The starting design was a nanobody that sat with its CDR2 along a strand of the target, a HalOD1 output domain-containing protein from Saliphagus, and its CDR3 against a neighbouring helix. Every structure and binding outcome here was computed, and none was measured.

Target sequence: MDTGEVVRRRIGGAETPTTAVVTAIADVRGVETADVTPLHDSVDPDALNGLFESTSRRSRAGTVTFDHDGHRIELSFDDRMTVEVAALE

Starting nanobody, numbered sequentially along the chain: QVQLQESGGGLVQPGGSLRLSCAASGSISDSYAIGWYRQVPGKERELVATILGSSVKRFADSARGRFTISRGNAKNTVYLQMNNLKPEDTAVYYCWSLNARTLTIETWGQGTQVTVSS

Structure prediction before any mutation:
């Protein structure tokens, strides 16, 4: 569902996947990033960042999904990485 | 050292389903990505699906919506449920793992044949 509870953003070249996820959750919830539930509760943040570093260039296309803090997180990797956050129902 | 053993391959008709299992020996932390690549003879191995820890899932576009991946808690086992199989899914499916935090300890299984044919 594409409603007002969905945030999509492109991720800048210096921004890590974990920073982008936290920022997107903060935007959806209307809170500061410091108030976002720590990603450690759902995923090892260094491993999440490393997953994109360890992927061979031949397998760059794909979608990573997980749930965190009542939201579905989707990271898409094509030419650029994008993040989508949507509230779970 | 992680060792991987696949099971669940076989012959199935188009539209059918198979469930692949990958059992990992040893302790697998939440930093490990485990999953499946497949290879058609004469082509390079391609991503199918992986899971990082217990809940972070990655899929190739060709697998989205038809395949699911999950991790069993008790046995360090990863399952790939493949539904609505097509002849194009015919391949050797390899279990694969990597410590994604350190980018080390990459391991491949021996492979299991999946054949989709009437």
């Amino acid at each position: 569902m594409d409603t007002g509870e969905v945030v999509r953003r492109r991720i800048g070249g210096a921004e890590t996947p974990t920073t982008a996820v936290v920022t997107a959750i903060a935007d959806v919830r209307g809170v500061e990033t410091a108030d976002v539930t720590p990603l450690h509760d759902s995923v090892d943040p260094d491993a999440l960042n490393g997953l994109f570093e360890s992927t061979s260039r031949r397998s760059r296309a794909g979608t990573v999904t997980f749930d965190h803090d009542g939201h579905r997180i989707e990271l898409s990797f094509d030419d650029r990485m994008t993040v989508e956050v949507a509230a779970l129902e | 050292q992680v060792q991987l053993q696949e099971s669940g391959g076989g012959l199935v008709q188009p539209g059918g389903s198979l469930r692949l299992s990958c059992a990992a020996s040893g302790s697998i932390s939440d930093s490990y990505a485990i999953g499946w690549y497949r290879q058609v003879p004469g082509k390079e191995r391609e991503l199918v699906a992986t899971i990082l820890g217990s809940s972070v899932k990655r899929f190739a576009d060709s697998a989205r919506g038809r395949f699911t991946i999950s991790r069993g808690n008790a046995k360090n086992t990863v399952y790939l449920q493949m539904n609505n199989l097509k002849p194009e899914d015919t391949a050797v499916y390899y279990c694969w793992s990597l410590n994604a935090r350190t980018l080390t300890i990459e391991t491949w299984g021996q492979g299991t044949q999946v054949t989709v044919s009437s």

The binder's K57 and F59 paired backbone to backbone with target T65 and T63, and its framework R64 formed a salt bridge with target E74. Binder L52 and V56 supplied nonpolar contacts, while S31 and R101 met the target's acidic D44/D46 patch. Each variant was built on the reference, the best design up to that point.

R58L rendered the binder less potent in the prediction. This CDR2 arginine had hydrogen-bonded to target T55 and the S59 backbone, and lain against T55 and V64. Leucine cannot make those side-chain bonds, which may have mattered, but the variant had no reliable placement to inspect.

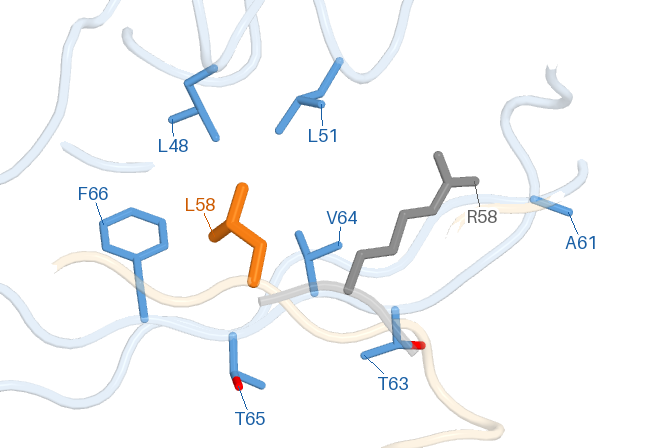
R58L near target L51, T63 and V64, with the old side chain gray, the new one orange and target residues blue. Only one of the repeated predictions is pictured each time, with dashes for its possible hydrogen bonds; the text counts only contacts that most of the models share.

Against the target, the S31I/R58K form was predicted to perform far worse than the reference. Isoleucine removed the CDR1 hydroxyl suited to bonding with target D44, and lysine kept the charge at 58 with fewer hydrogen-bond donors. The complex was uncertain, and neither replacement could be singled out.

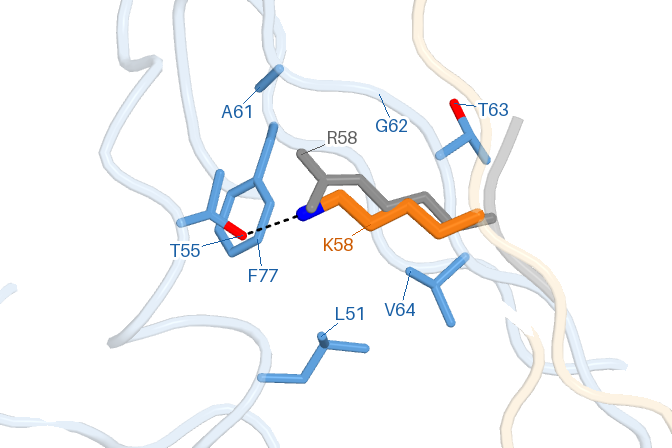
R58K with target L51, T55 and V64.

Modelled engagement by the A33F/S55M/R58Q variant waned sharply. Binder A33 had only grazed target L51, and binder S55 had brushed target S42, T65 and F66. Both grew much larger as position 58 lost its charge. Crowding was possible, though no dependable pose emerged to show it.

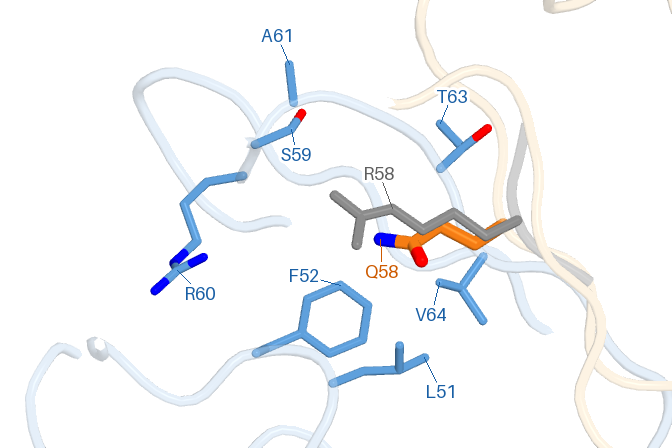
R58Q with target L51, S59 and V64.

With S55V in place, predicted binding was far weaker than for the reference, and the binder found no settled position. The serine's light contacts did not explain so large a loss. Perhaps a branched, nonpolar side chain disturbed the CDR2 turn.

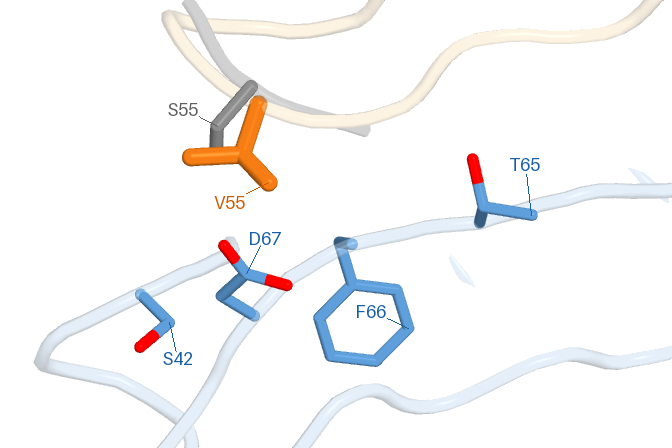
S55V laid onto the earlier pose, near target S42, T65 and F66.

Honestly, the L52N/R58K/R101K mutant looked like a large step backward in the model. Asparagine put a polar group where binder L52 had covered target A47 and L51. Lysines replaced both the arginine at 58 and the CDR3 arginine that bridged to target D44 and D46. Keeping the charges was not enough to preserve a credible complex in this combination.

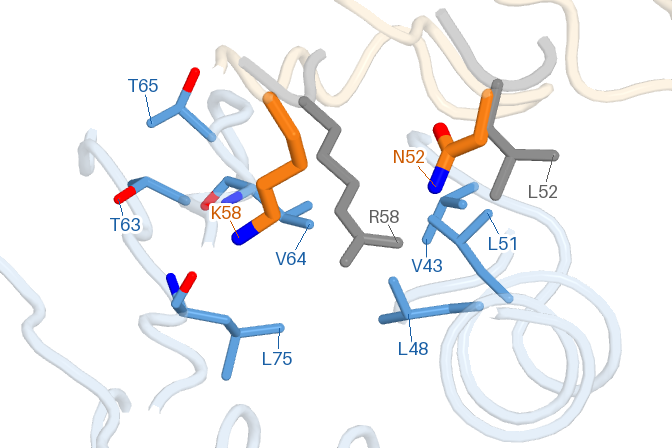
R58K and L52N laid onto the earlier pose, near target L48, L51 and V64.

S31I/V56A/L103V rendered the binder far less potent by prediction, with its placement unresolved. Besides removing the hydroxyl that bonded to target D44, it shortened the side chains resting on target V43 and F66 (binder V56) and on target G50 and E53 (binder L103). Lost surface coverage may have contributed.

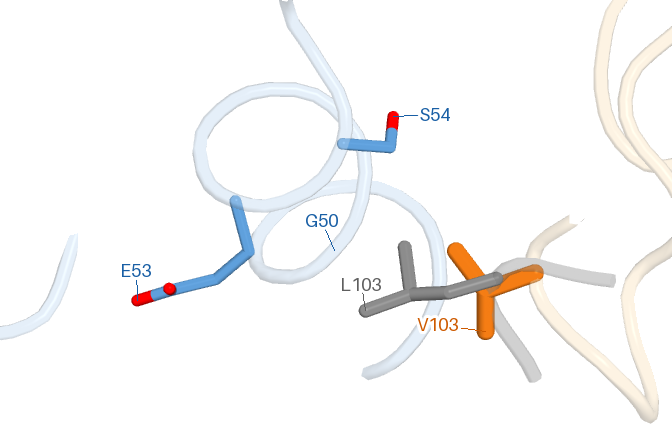
L103V laid onto the earlier pose, near target G50, E53 and S54.

The S31L/R101V form was computed to perform far worse than the reference. Both of the binder's polar partners for the acidic patch became hydrocarbon, and no trustworthy pose remained. Target D44 and D46 would presumably be costly to cover without donors or a countercharge.

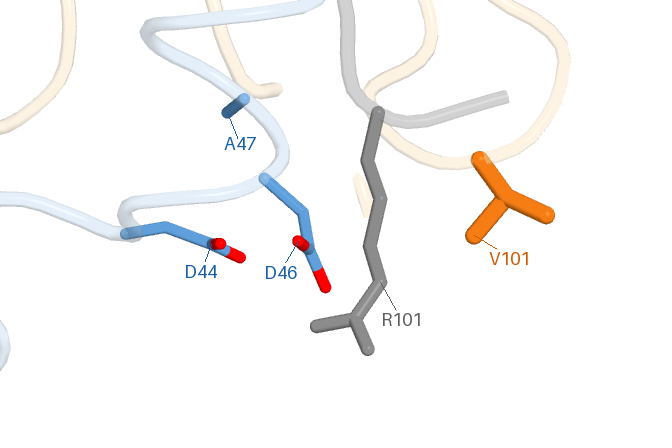
R101V laid onto the earlier pose, near target D44, D46 and A47.

Predicted engagement by the R58Q variant intensified greatly, and it became the reference. Glutamine kept the contact with target V64 but gave up the arginine's hydrogen bonds, so the contacts alone did not explain the gain. A shorter, neutral side chain may have been easier to accommodate there. The result also pointed to A33F, S55M or both as the trouble in the earlier triple replacement.

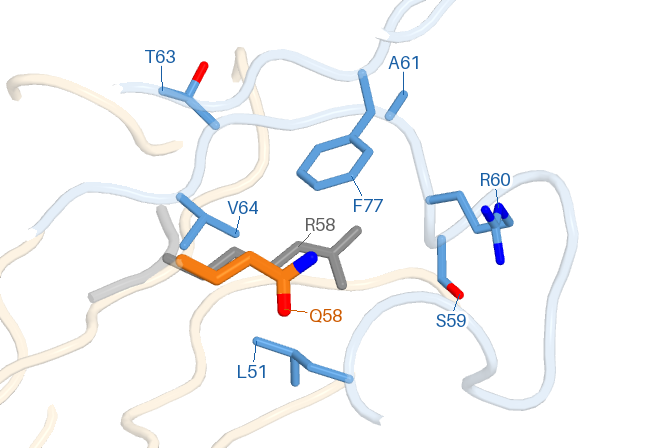
R58Q with target L51, T63, V64 and F77.

With S55V/K57F in place, modelled binding was far weaker than for the new reference. Binder K57 had held target T65 through its backbone, a bond phenylalanine could in principle keep, yet the docking became unreliable. S55V was the natural suspect, having done similar damage alone.

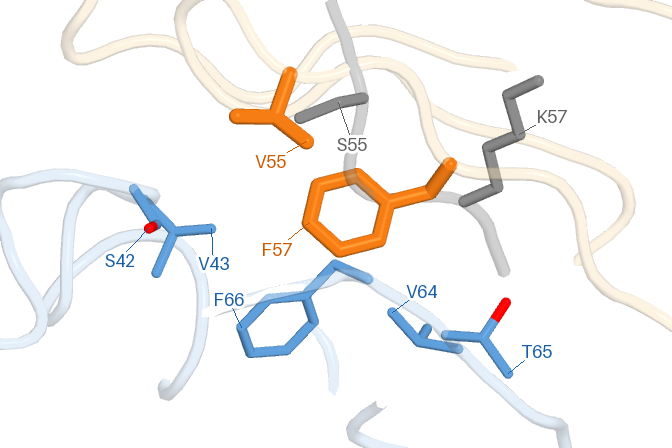
K57F and S55V with target S42, T65 and F66.

The K57M/F59Y/R101G mutant looked like a major step backward in the prediction. The binder shifted, and all three positions lost steady contact, ending the strand pairing with target T65 and T63 and the salt bridge to target D44. Binder S31, R64 and A100 lost contacts too. Binder Y32 now leaned on target D46 and A47, and binder Y37 bonded to the target's own R58, evidently without compensating.

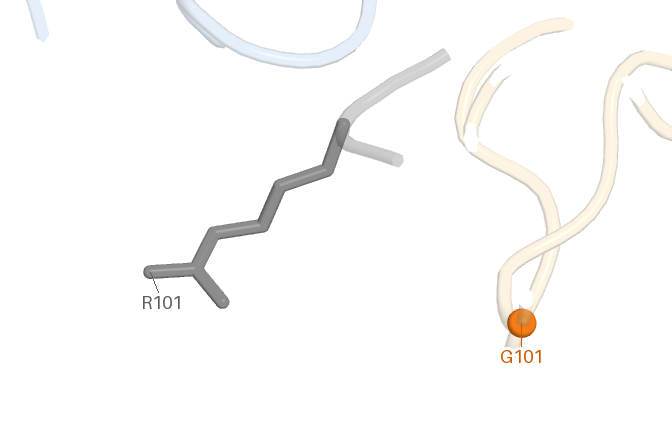
R101G, with the old binder laid onto the new pose and no target residue close enough to draw.

K57F alone rendered the binder less potent in the model. The backbone bond to target T65 survived, and binder W96 gained a contact with target R58. The contacts gave no clear reason for the decline.

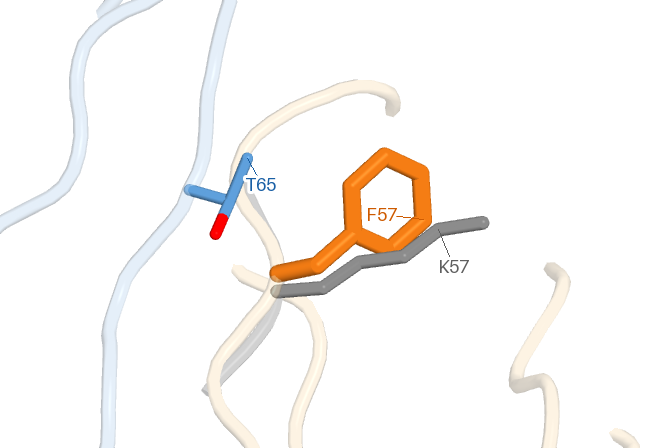
K57F beside target T65.

Against the target, the S55V/Q58L form was predicted to perform far worse than the reference. Leucine replaced the glutamine lying on target V64, but the pose was too uncertain to show its fit. Valine at binder position 55 had again accompanied a large loss.

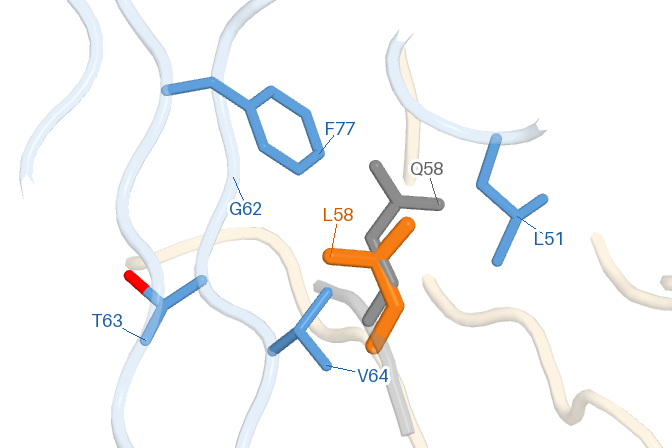
Q58L with target L51, V64 and F77.

Computed engagement by the E106T variant waned steeply, leaving no well-defined complex. This CDR3 glutamate had no steady target contact in the reference, so no lost contact explained the result. A short, branched threonine may have altered the loop's shape.

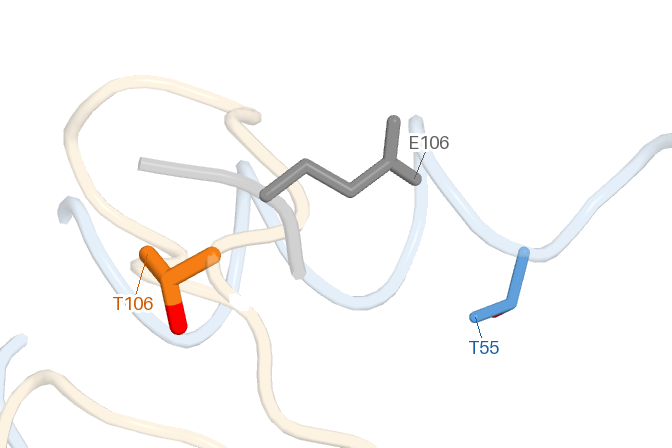
E106T near target T55.

With K57F/Q58L/L98I in place, predicted binding was stronger, and this variant became the reference. Where glutamine had reached only target V64, leucine nestled among target L51, T55, T63, V64 and F77, a largely nonpolar pocket suited to it. Binder F57 kept the backbone bond to target T65, binder L103 let go of target E53, and position 98 in CDR3 still made no steady contact. Since F57 and L58 had each fared worse separately, the gain seemed to depend on the combination, possibly with I98 reshaping the binder.

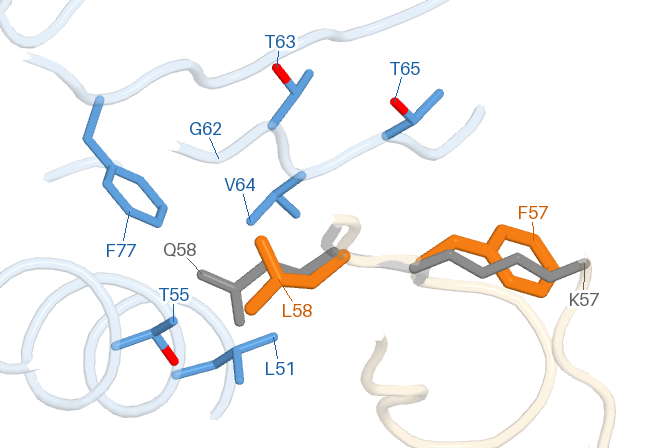
Q58L and K57F with target L51, T55, V64, T65 and F77.

Honestly, the L52F/R101L/E106R mutant looked like a big step backward computationally, with no convincing pose. It added bulk over target A47 and L51 and removed the salt bridges to target D44 and D46. It also reversed the charge of binder E106, which in this reference paired with target R58. Any of these could have hurt.

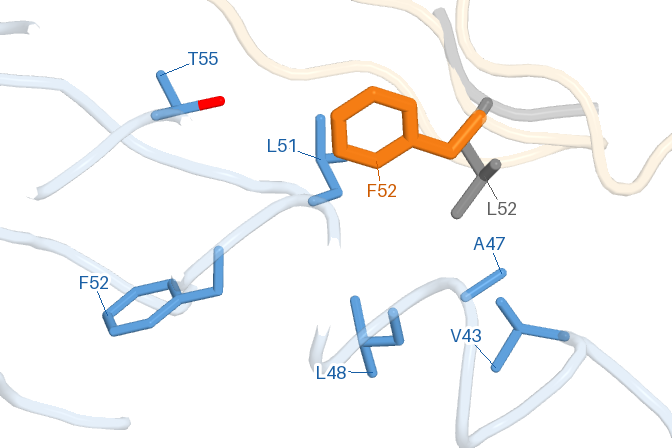
L52F laid onto the earlier pose, near target A47, L48 and L51.

I105G/E106Q rendered the binder more potent in the prediction, and both replacements were carried forward. Glutamine exchanged the salt bridge with target R58 for a hydrogen bond, while binder position 105 stayed out of steady contact. Binder D61 gained a backbone bond to target A61, extending the pairing. Glycine may have let CDR3 relax, but the two replacements were not separated.

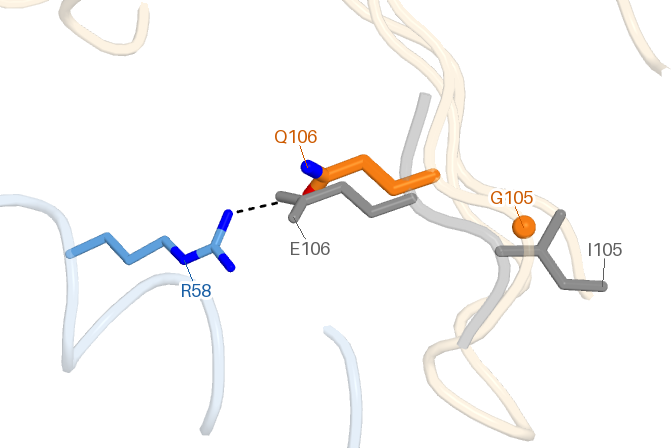
E106Q and I105G with target R58.

The A33L/L52F/F59V form was modelled to perform far worse than the reference and could not be placed with certainty. It enlarged two binder side chains facing target L51 and shrank the residue whose backbone paired with target T63. Crowding against the helix was plausible, although L52F was never tried alone.

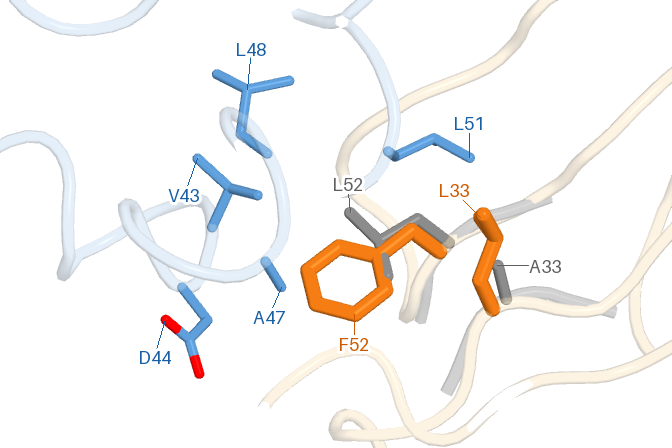
L52F and A33L laid onto the earlier pose, near target A47, L48 and L51.

The best design overall carried K57F/R58L/L98I/I105G/E106Q relative to the start. It was predicted to bind far better than the starting nanobody, with a confidently modelled interface.

Final sequence: QVQLQESGGGLVQPGGSLRLSCAASGSISDSYAIGWYRQVPGKERELVATILGSSVFLFADSARGRFTISRGNAKNTVYLQMNNLKPEDTAVYYCWSINARTLTGQTWGQGTQVTVSS

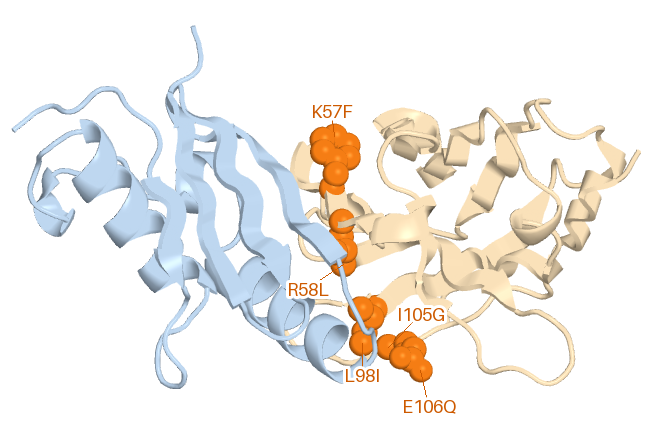
The final complex, with the target pale blue, the binder pale orange and side chains that differ from the start as orange spheres.

The predictions favored a binder that paired its backbone at 57, 59 and 61 with target T65, T63 and A61, with binder R64 bridging to target E74. Position 58 did best uncharged: glutamine helped by itself, and leucine filled the pocket by target L51, V64 and F77 when accompanied by F57 and I98. Modest nonpolar side chains at binder 52, 56, 100 and 103 covered the helix and the area around target V43 and F66. The acidic D44/D46 patch was best met by binder S31 and R101, and target R58 by a long polar residue at binder 106, glutamine alongside G105 in the best design.

The clearest things to avoid were valine at binder 55 and threonine at 106, each predicted to be very damaging alone. Bulk at binder 33 or 52, nonpolar residues at 31 and loss of R101 also accompanied large predicted losses, though only in combinations.